Mutating a minibinder against a spore coat protein U domain

The target is a spore coat protein U domain-containing protein from Planctomycetota bacterium.

Target sequence, possibly one domain of the protein: MKLFASITLAVSLLAGAASAQNVISGSGCSGFSIGFSGAPQIGSSYTLSCSGGPASGPLALFIGLPDPTGTDITFIGATSCSIYINLSFLATIPGLSTDGSGAFSTTVSIANNPGDVGVVIGQQFAAISIGANPLGVVTTDLLTTTIQS

Starting minibinder sequence: MTKKEFLKKAKKDNIKVRKEGNSVTVSGDGESLTLTKKDDGTYELSVNGEYVKEFSSEELEGYPFLAPFYVYLSD

Every structure and every effect on binding described here comes from computation, not from an experiment.

1. Problem: Is L33->E, in the binder's third strand, harmful or helpful? Solution: Very harmful, the prediction says. In the starting design, which is the current lead, L33 rests against F75 and I76 on a target loop. With glutamate there, the model cannot place the binder reliably. A charged group beside these hydrophobic side chains probably gives up water and gets nothing in return. L33 stays.

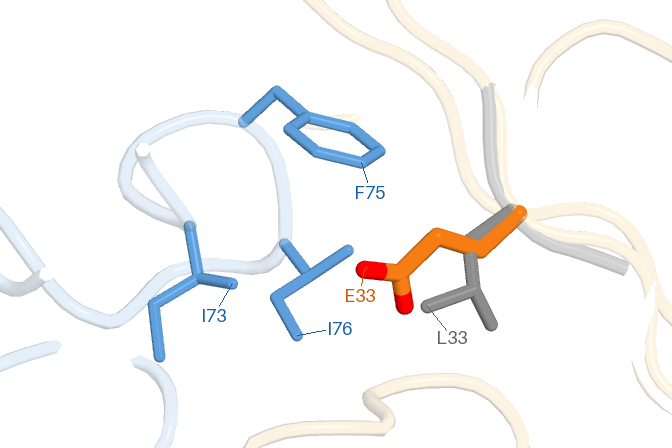
L33->E near target I73, F75 and I76, with the mutant laid onto the earlier design's pose, the old side chain gray, the new one orange and target residues blue. In every panel, a dashed line is a polar contact in that particular model; only those that persist from model to model count as bonds in the text.

2. Problem: Could you say whether V26->M, in the binder's second strand, favors binding? Solution: No, it is predicted to be strongly unfavorable. Methionine touches target I76 just as valine does, and binder I15 now reaches I76 too. However, binder M1 leaves target I130, and binder V52 loses its backbone hydrogen bond to target S88. The longer side chain may nudge the binder out of position, so valine is kept.

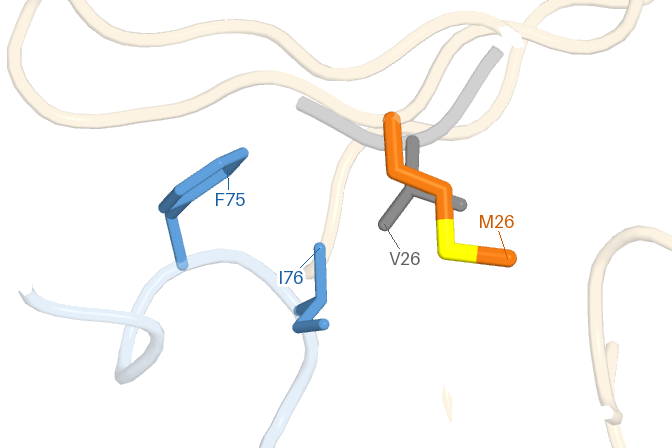
V26->M beside target F75 and I76.

3. Problem: How would binding shift if the binder took on E31->I, in its third strand? Solution: It is predicted to weaken sharply. E31 lies against target F75, presumably using the carbon stem of its side chain while the charged tip stays in water. The isoleucine mutant has no dependable modelled position on the target. A short, branched, wholly nonpolar residue may be unable to play both roles. The current lead is unchanged.

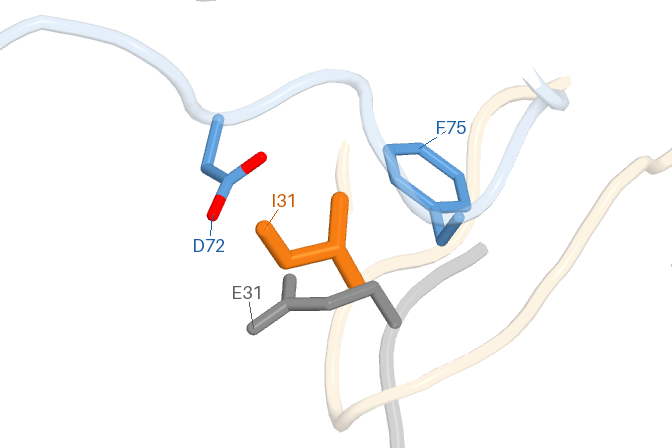
E31->I near target D72 and F75.

4. Problem: What does K9->Q, in the binder's first helix, do to binding? Solution: It impairs predicted binding. Both lysine and glutamine touch target P134. Elsewhere, binder G62 gains a backbone hydrogen bond to target T92, while binder M1 and F6 lose their contacts with target I130 and P134, respectively. Glutamine may hold the start of the binder less snugly against this target loop. K9 is retained.

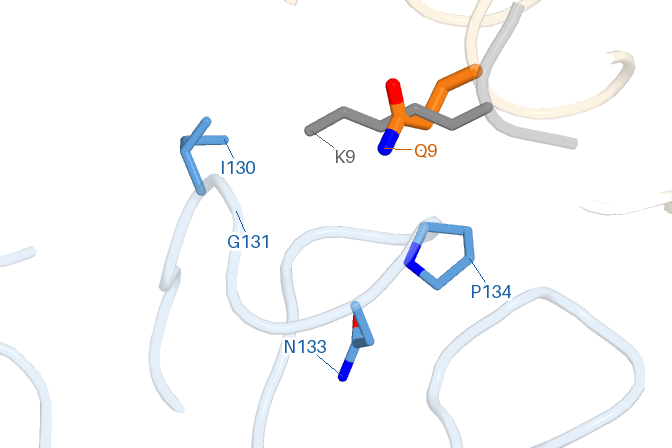
K9->Q with target I130, G131, N133 and P134.

5. Problem: Does I15->W, in a binder loop, help or harm? Solution: It does considerable harm in the model. I15 contacts target P134, and tryptophan keeps that contact while extending to target I76 and G77. Binder V52 also picks up target S88. But binder F6 comes away from target P134 and L135, and binder M1 from target I130. The large ring seems to win its contacts by displacing the first helix, and it is not adopted.

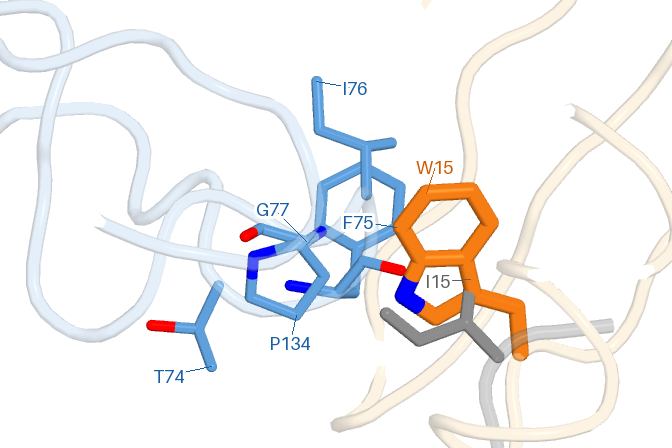
I15->W among target T74, F75, I76, G77 and P134.

6. Problem: Would L33->V, in the binder's third strand, be a favorable change? Solution: No, computed binding is much weaker. Leucine covers target F75 and I76, whereas the valine mutant yields no trustworthy complex. Valine is hydrophobic but one carbon shorter. Taken with the glutamate mutant, this suggests that the position needs leucine's reach and shape as well as its nonpolar character. Leucine remains.

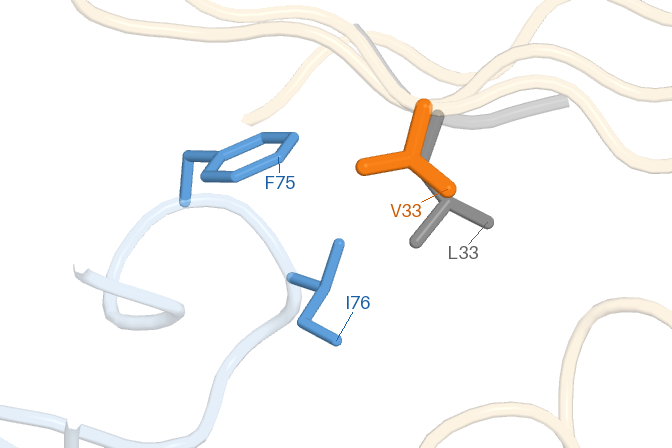
L33->V next to target F75 and I76.

7. Problem: How would binding respond to F65->Q, in the binder's third helix? Solution: It is expected to fall steeply. The F65 ring nestles among target F62, I76 and I83, linking a strand residue with loop residues. With glutamine, the model is unsure where the binder sits. A smaller, polar side chain probably leaves this hydrophobic cluster poorly filled. The current lead keeps F65.

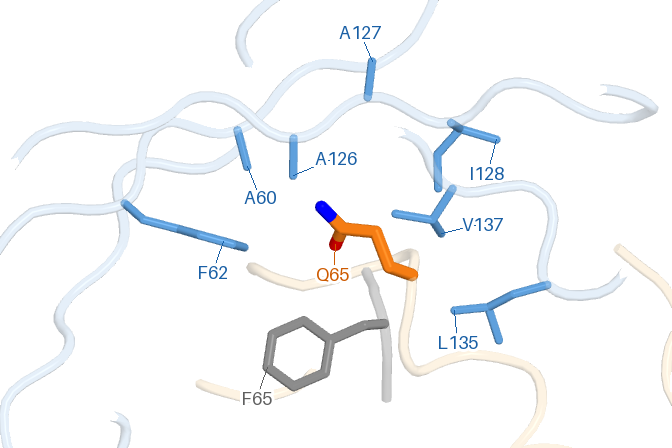
F65->Q, with the mutant laid onto the earlier design's pose, near target A60, F62, A126, A127, I128, L135 and V137.

8. Problem: What effect does P64->L, in the binder's third helix, have on binding? Solution: It enhances predicted binding. Proline touches target F62, while leucine instead spreads over target A60, A126, A127, I128 and V137, all in strands. Binder E61 also gains a contact with target P94. The small alanines probably leave room on this nonpolar surface for a side chain that projects farther than proline's compact ring. This mutant becomes the current lead.

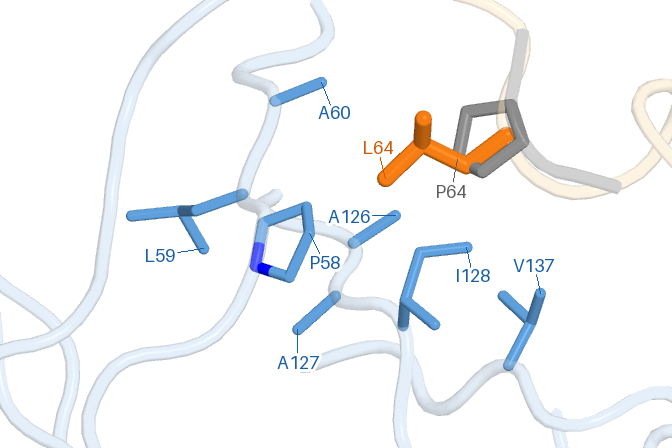
P64->L with target P58, L59, A60, A126, A127, I128 and V137.

9. Problem: Is G28->W, in the binder's second strand, helpful or harmful? Solution: Severely harmful, according to the model. G28 only grazes target F75, and the tryptophan mutant cannot be positioned with any certainty. A light contact need not mean spare room. The large ring may collide with the target loop, or the binder's own fold may depend on glycine's flexibility. The mutation is dropped.

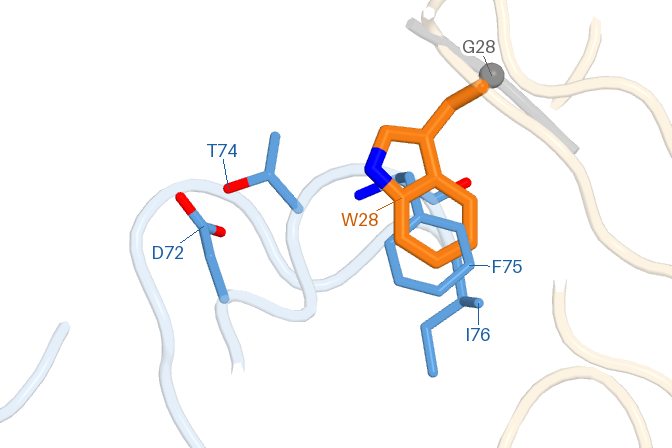
G28->W, with the mutant laid onto the earlier design's pose, near target D72, T74, F75 and I76.

10. Problem: Can you tell whether F65->L, in the binder's third helix, is favorable? Solution: It is not, and the predicted loss is large. Phenylalanine meets target F62, I76 and I83, but leucine, like glutamine, gives no reliable arrangement of the complex. Being hydrophobic therefore appears insufficient here. The size and flat face of the aromatic ring probably matter, and F65 stays.

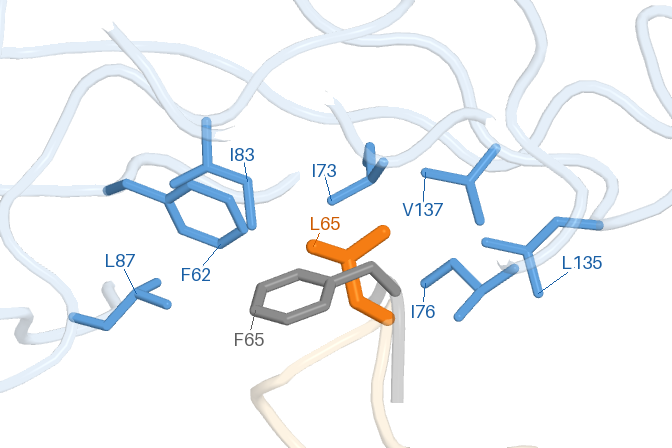
F65->L amid target F62, I73, I76, I83, L87, L135 and V137.

11. Problem: Which way would binding move with D13->Y, in the binder's first helix? Solution: It is predicted to strengthen. Aspartate and tyrosine both contact target P134, and binder F6 loses its own contact with that proline. The gain thus seems to lie in the quality of the contact. Aromatic rings stack well on proline, whereas a short, charged aspartate offers it little nonpolar surface. The current lead now carries P64->L + D13->Y.

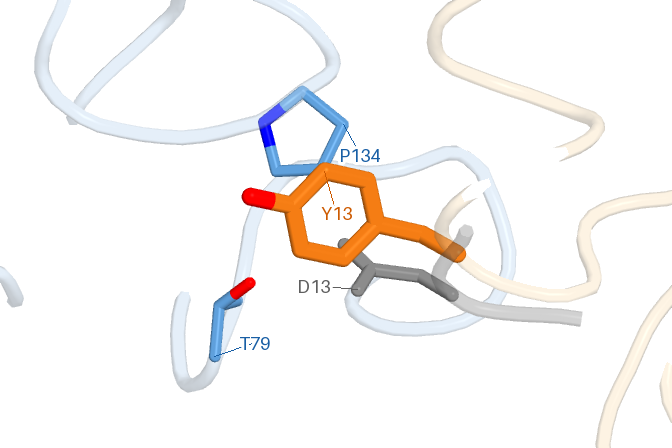
D13->Y near target T79 and P134.

12. Problem: What does E31->K, in the binder's third strand, do to binding? Solution: It leaves predicted binding about the same. Lysine keeps the contact with target F75 and adds a hydrogen bond to the backbone of target D72, while binder D29 also comes against F75. Since either charge is tolerated and isoleucine is not, a flexible stem with a polar tip seems to be what counts. With no clear gain, E31 is kept.

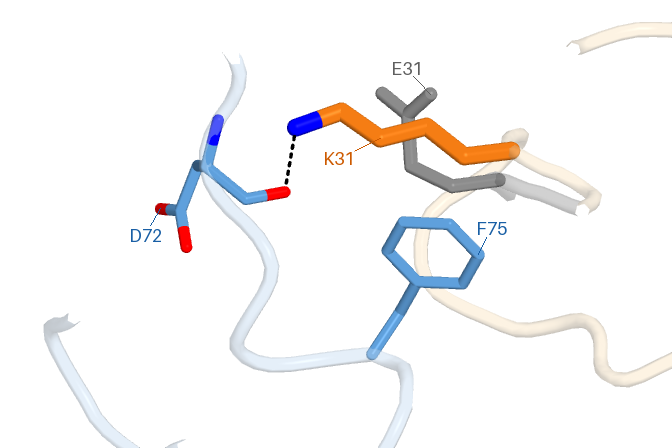
E31->K beside target D72 and F75.

13. Problem: Is K9->L, in the binder's first helix, harmful or helpful? Solution: Harmful, by the computation. Leucine touches target P134 as lysine does, and binder L64 loses a contact with target L59 that it has in the current lead. These contacts say little about the cause. Leucine and glutamine are both shorter than lysine, so reach along this target loop may matter. The current lead stands.

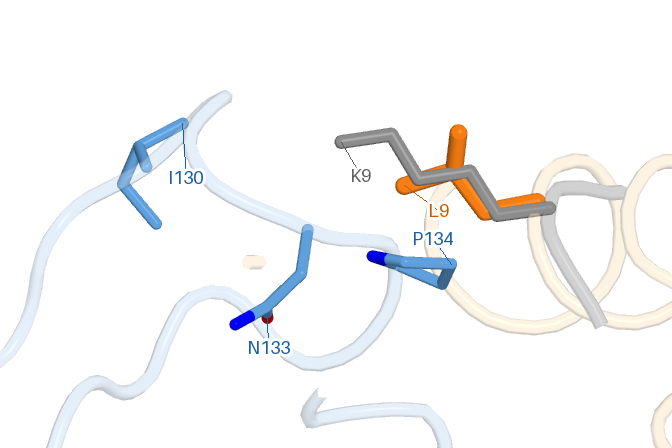
K9->L with target I130, N133 and P134.

14. Problem: Would you call E59->L, in the binder's second helix, a favorable change? Solution: No, it is modelled as unfavorable. Either side chain only brushes target T92, and binder L64 again parts from target L59. The contacts offer no clear explanation, though a leucine that buries so little may simply be worse off in water than glutamate. Binder E59 is retained.

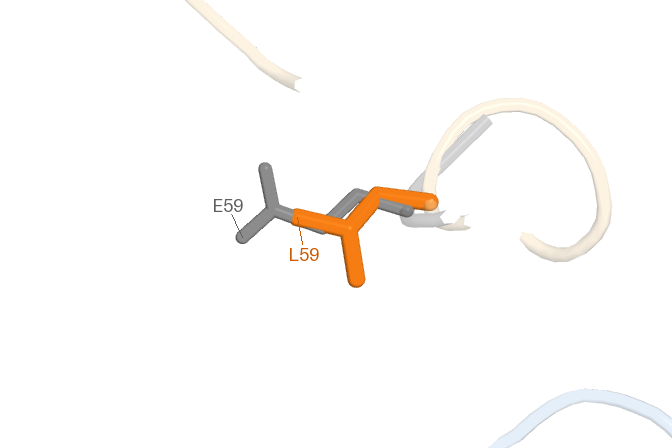
E59->L, with no target residue close enough to be drawn.

15. Problem: How would binding shift if the binder took on K9->W, in its first helix? Solution: It is predicted to stay roughly level. Tryptophan keeps the contact with target P134, hydrogen bonds to its backbone and reaches target L135. Meanwhile, binder L33 loses target I76, and binder L64 loses target L59. Gains and losses may cancel. A positive charge seems dispensable here if the side chain reaches far enough, but the current lead keeps K9.

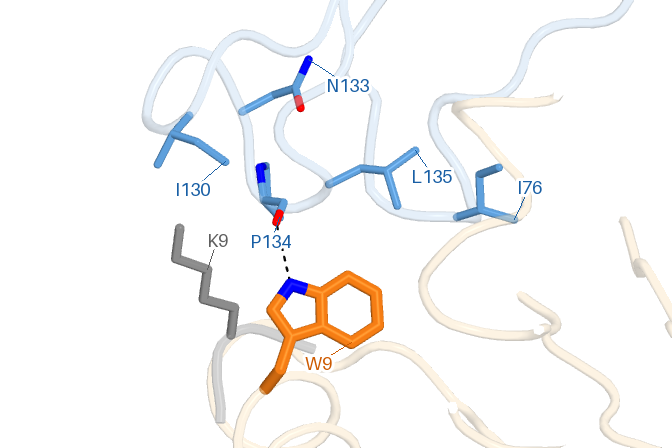
K9->W among target I76, I130, N133, P134 and L135.

16. Problem: What effect does S27->N, in the binder's second strand, have on binding? Solution: It makes little difference to predicted binding. Serine and asparagine each make only glancing contact with target F75, and the rest of the interface holds. Exchanging one small polar residue for another at the fringe probably changes little that the target can sense. S27 remains.

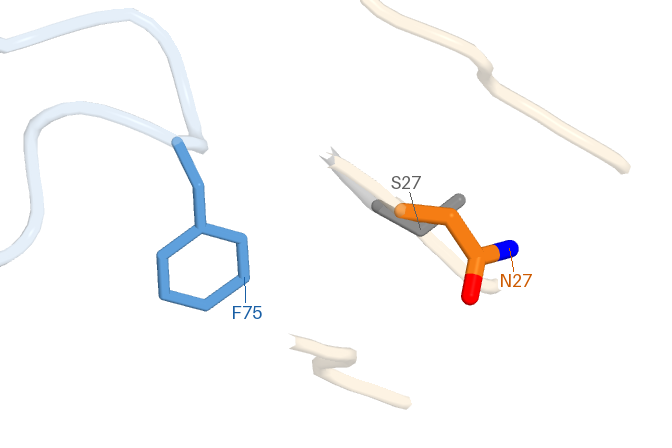
S27->N near target F75.

17. Problem: Does K53->F, in the binder's fifth strand, harm or help? Solution: It is predicted to harm binding greatly. K53 hydrogen bonds to the backbone of target L90, next to the backbone bond between binder V52 and target S88. The phenylalanine mutant has no convincing modelled placement. Its ring cannot stand in for a polar side chain and may crowd the meeting of the two backbones. Lysine stays.

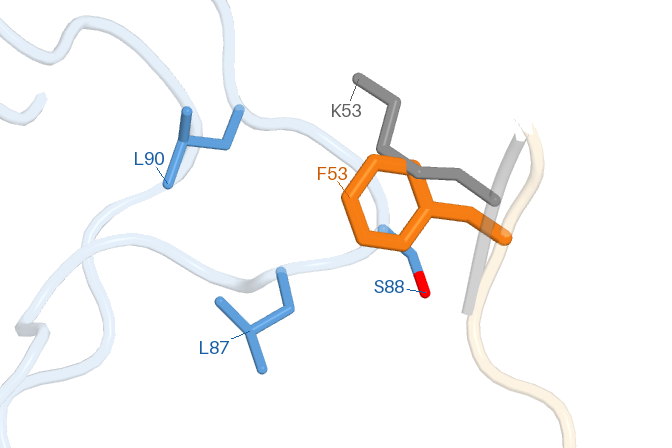
K53->F near target L87, S88 and L90.

18. Problem: Could you say whether V47->L, in the binder's fourth strand, favors binding? Solution: Yes, it is favorable in the model. Valine only skims target L87, whereas leucine lightly touches target T71, F75 and L87. Such faint contacts explain the gain only in part. The extra carbon may fill a small gap at the interface or steady the binder's own core. V47->L joins P64->L + D13->Y in the current lead.

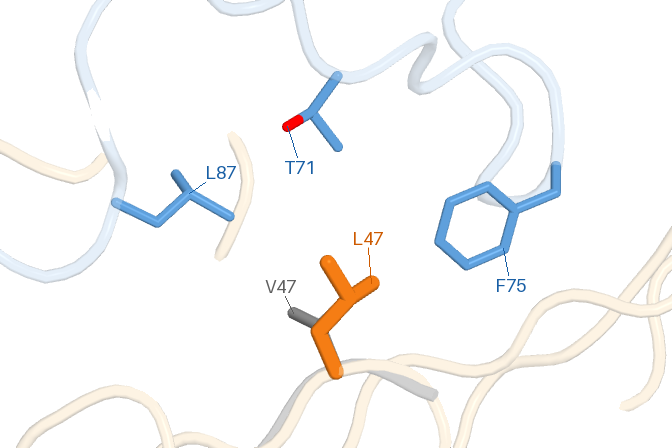
V47->L with target T71, F75 and L87.

19. Problem: How would binding respond to E61->D, in the binder's second helix? Solution: It is expected to stay much the same. Both acidic residues lie against target P94, and no other contact changes. Aspartate keeps the charge and is one carbon shorter, which suggests that this contact does not depend on exact length. The current lead keeps E61.

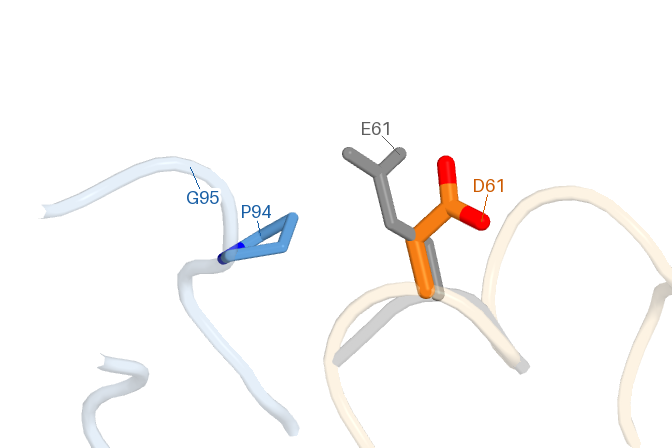
E61->D beside target P94 and G95.

The best design overall carries D13->Y + V47->L + P64->L. It is predicted to bind far better than the starting design, and its interface is modelled with confidence.

Final sequence: MTKKEFLKKAKKYNIKVRKEGNSVTVSGDGESLTLTKKDDGTYELSLNGEYVKEFSSEELEGYLFLAPFYVYLSD

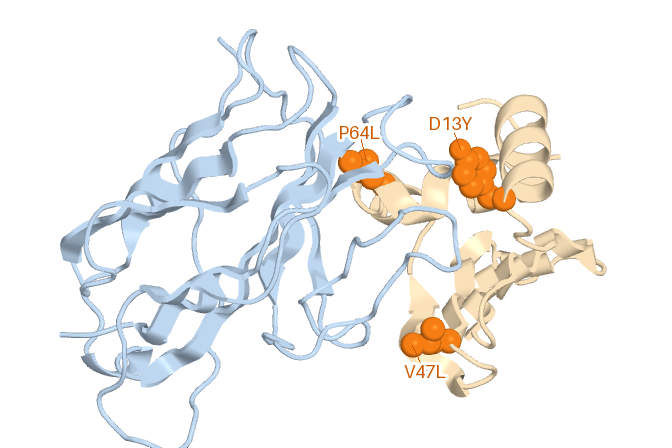
The whole final complex, with the target pale blue, the binder pale orange and the side chains that differ from the start shown as orange spheres.

What does this target want from a binder? The predictions favor well-fitted hydrophobic side chains at the center. Binder position 65 calls for phenylalanine among target F62, I76 and I83. Leucine suits position 64, which in the final design covers target L59, A60, A126, A127 and I128. Around target F75 and I76, the model favors leucine at binder position 33, valine at 26 and isoleucine at 15, with leucine at 47 lightly touching F75 and L87.

Along the target loop from I130 to L135, the predictions favor tyrosine at binder position 13 and a far-reaching side chain at 9, either lysine or tryptophan. In the final model, binder K9 hydrogen bonds to the backbone of target I130, binder M1 touches I130, and binder F6 and P68 meet target L135. On another side, binder V52 forms a backbone hydrogen bond with target S88, while binder K53 and Y63 bond to the backbone of target L90. Polar residues are favored at binder positions 31, 53 and 59, and conservative swaps at 27 and 61 appear neutral.

The predictions argue against shrinking binder L33 or F65 or making them polar, against added bulk at 15, 26 and 28, and against the shorter glutamine or leucine at 9. They also discourage isoleucine at 31, phenylalanine at 53 and leucine at 59. New contacts alone do not ensure better predicted binding, so a side chain should fill the available space while leaving the rest of the interface seated.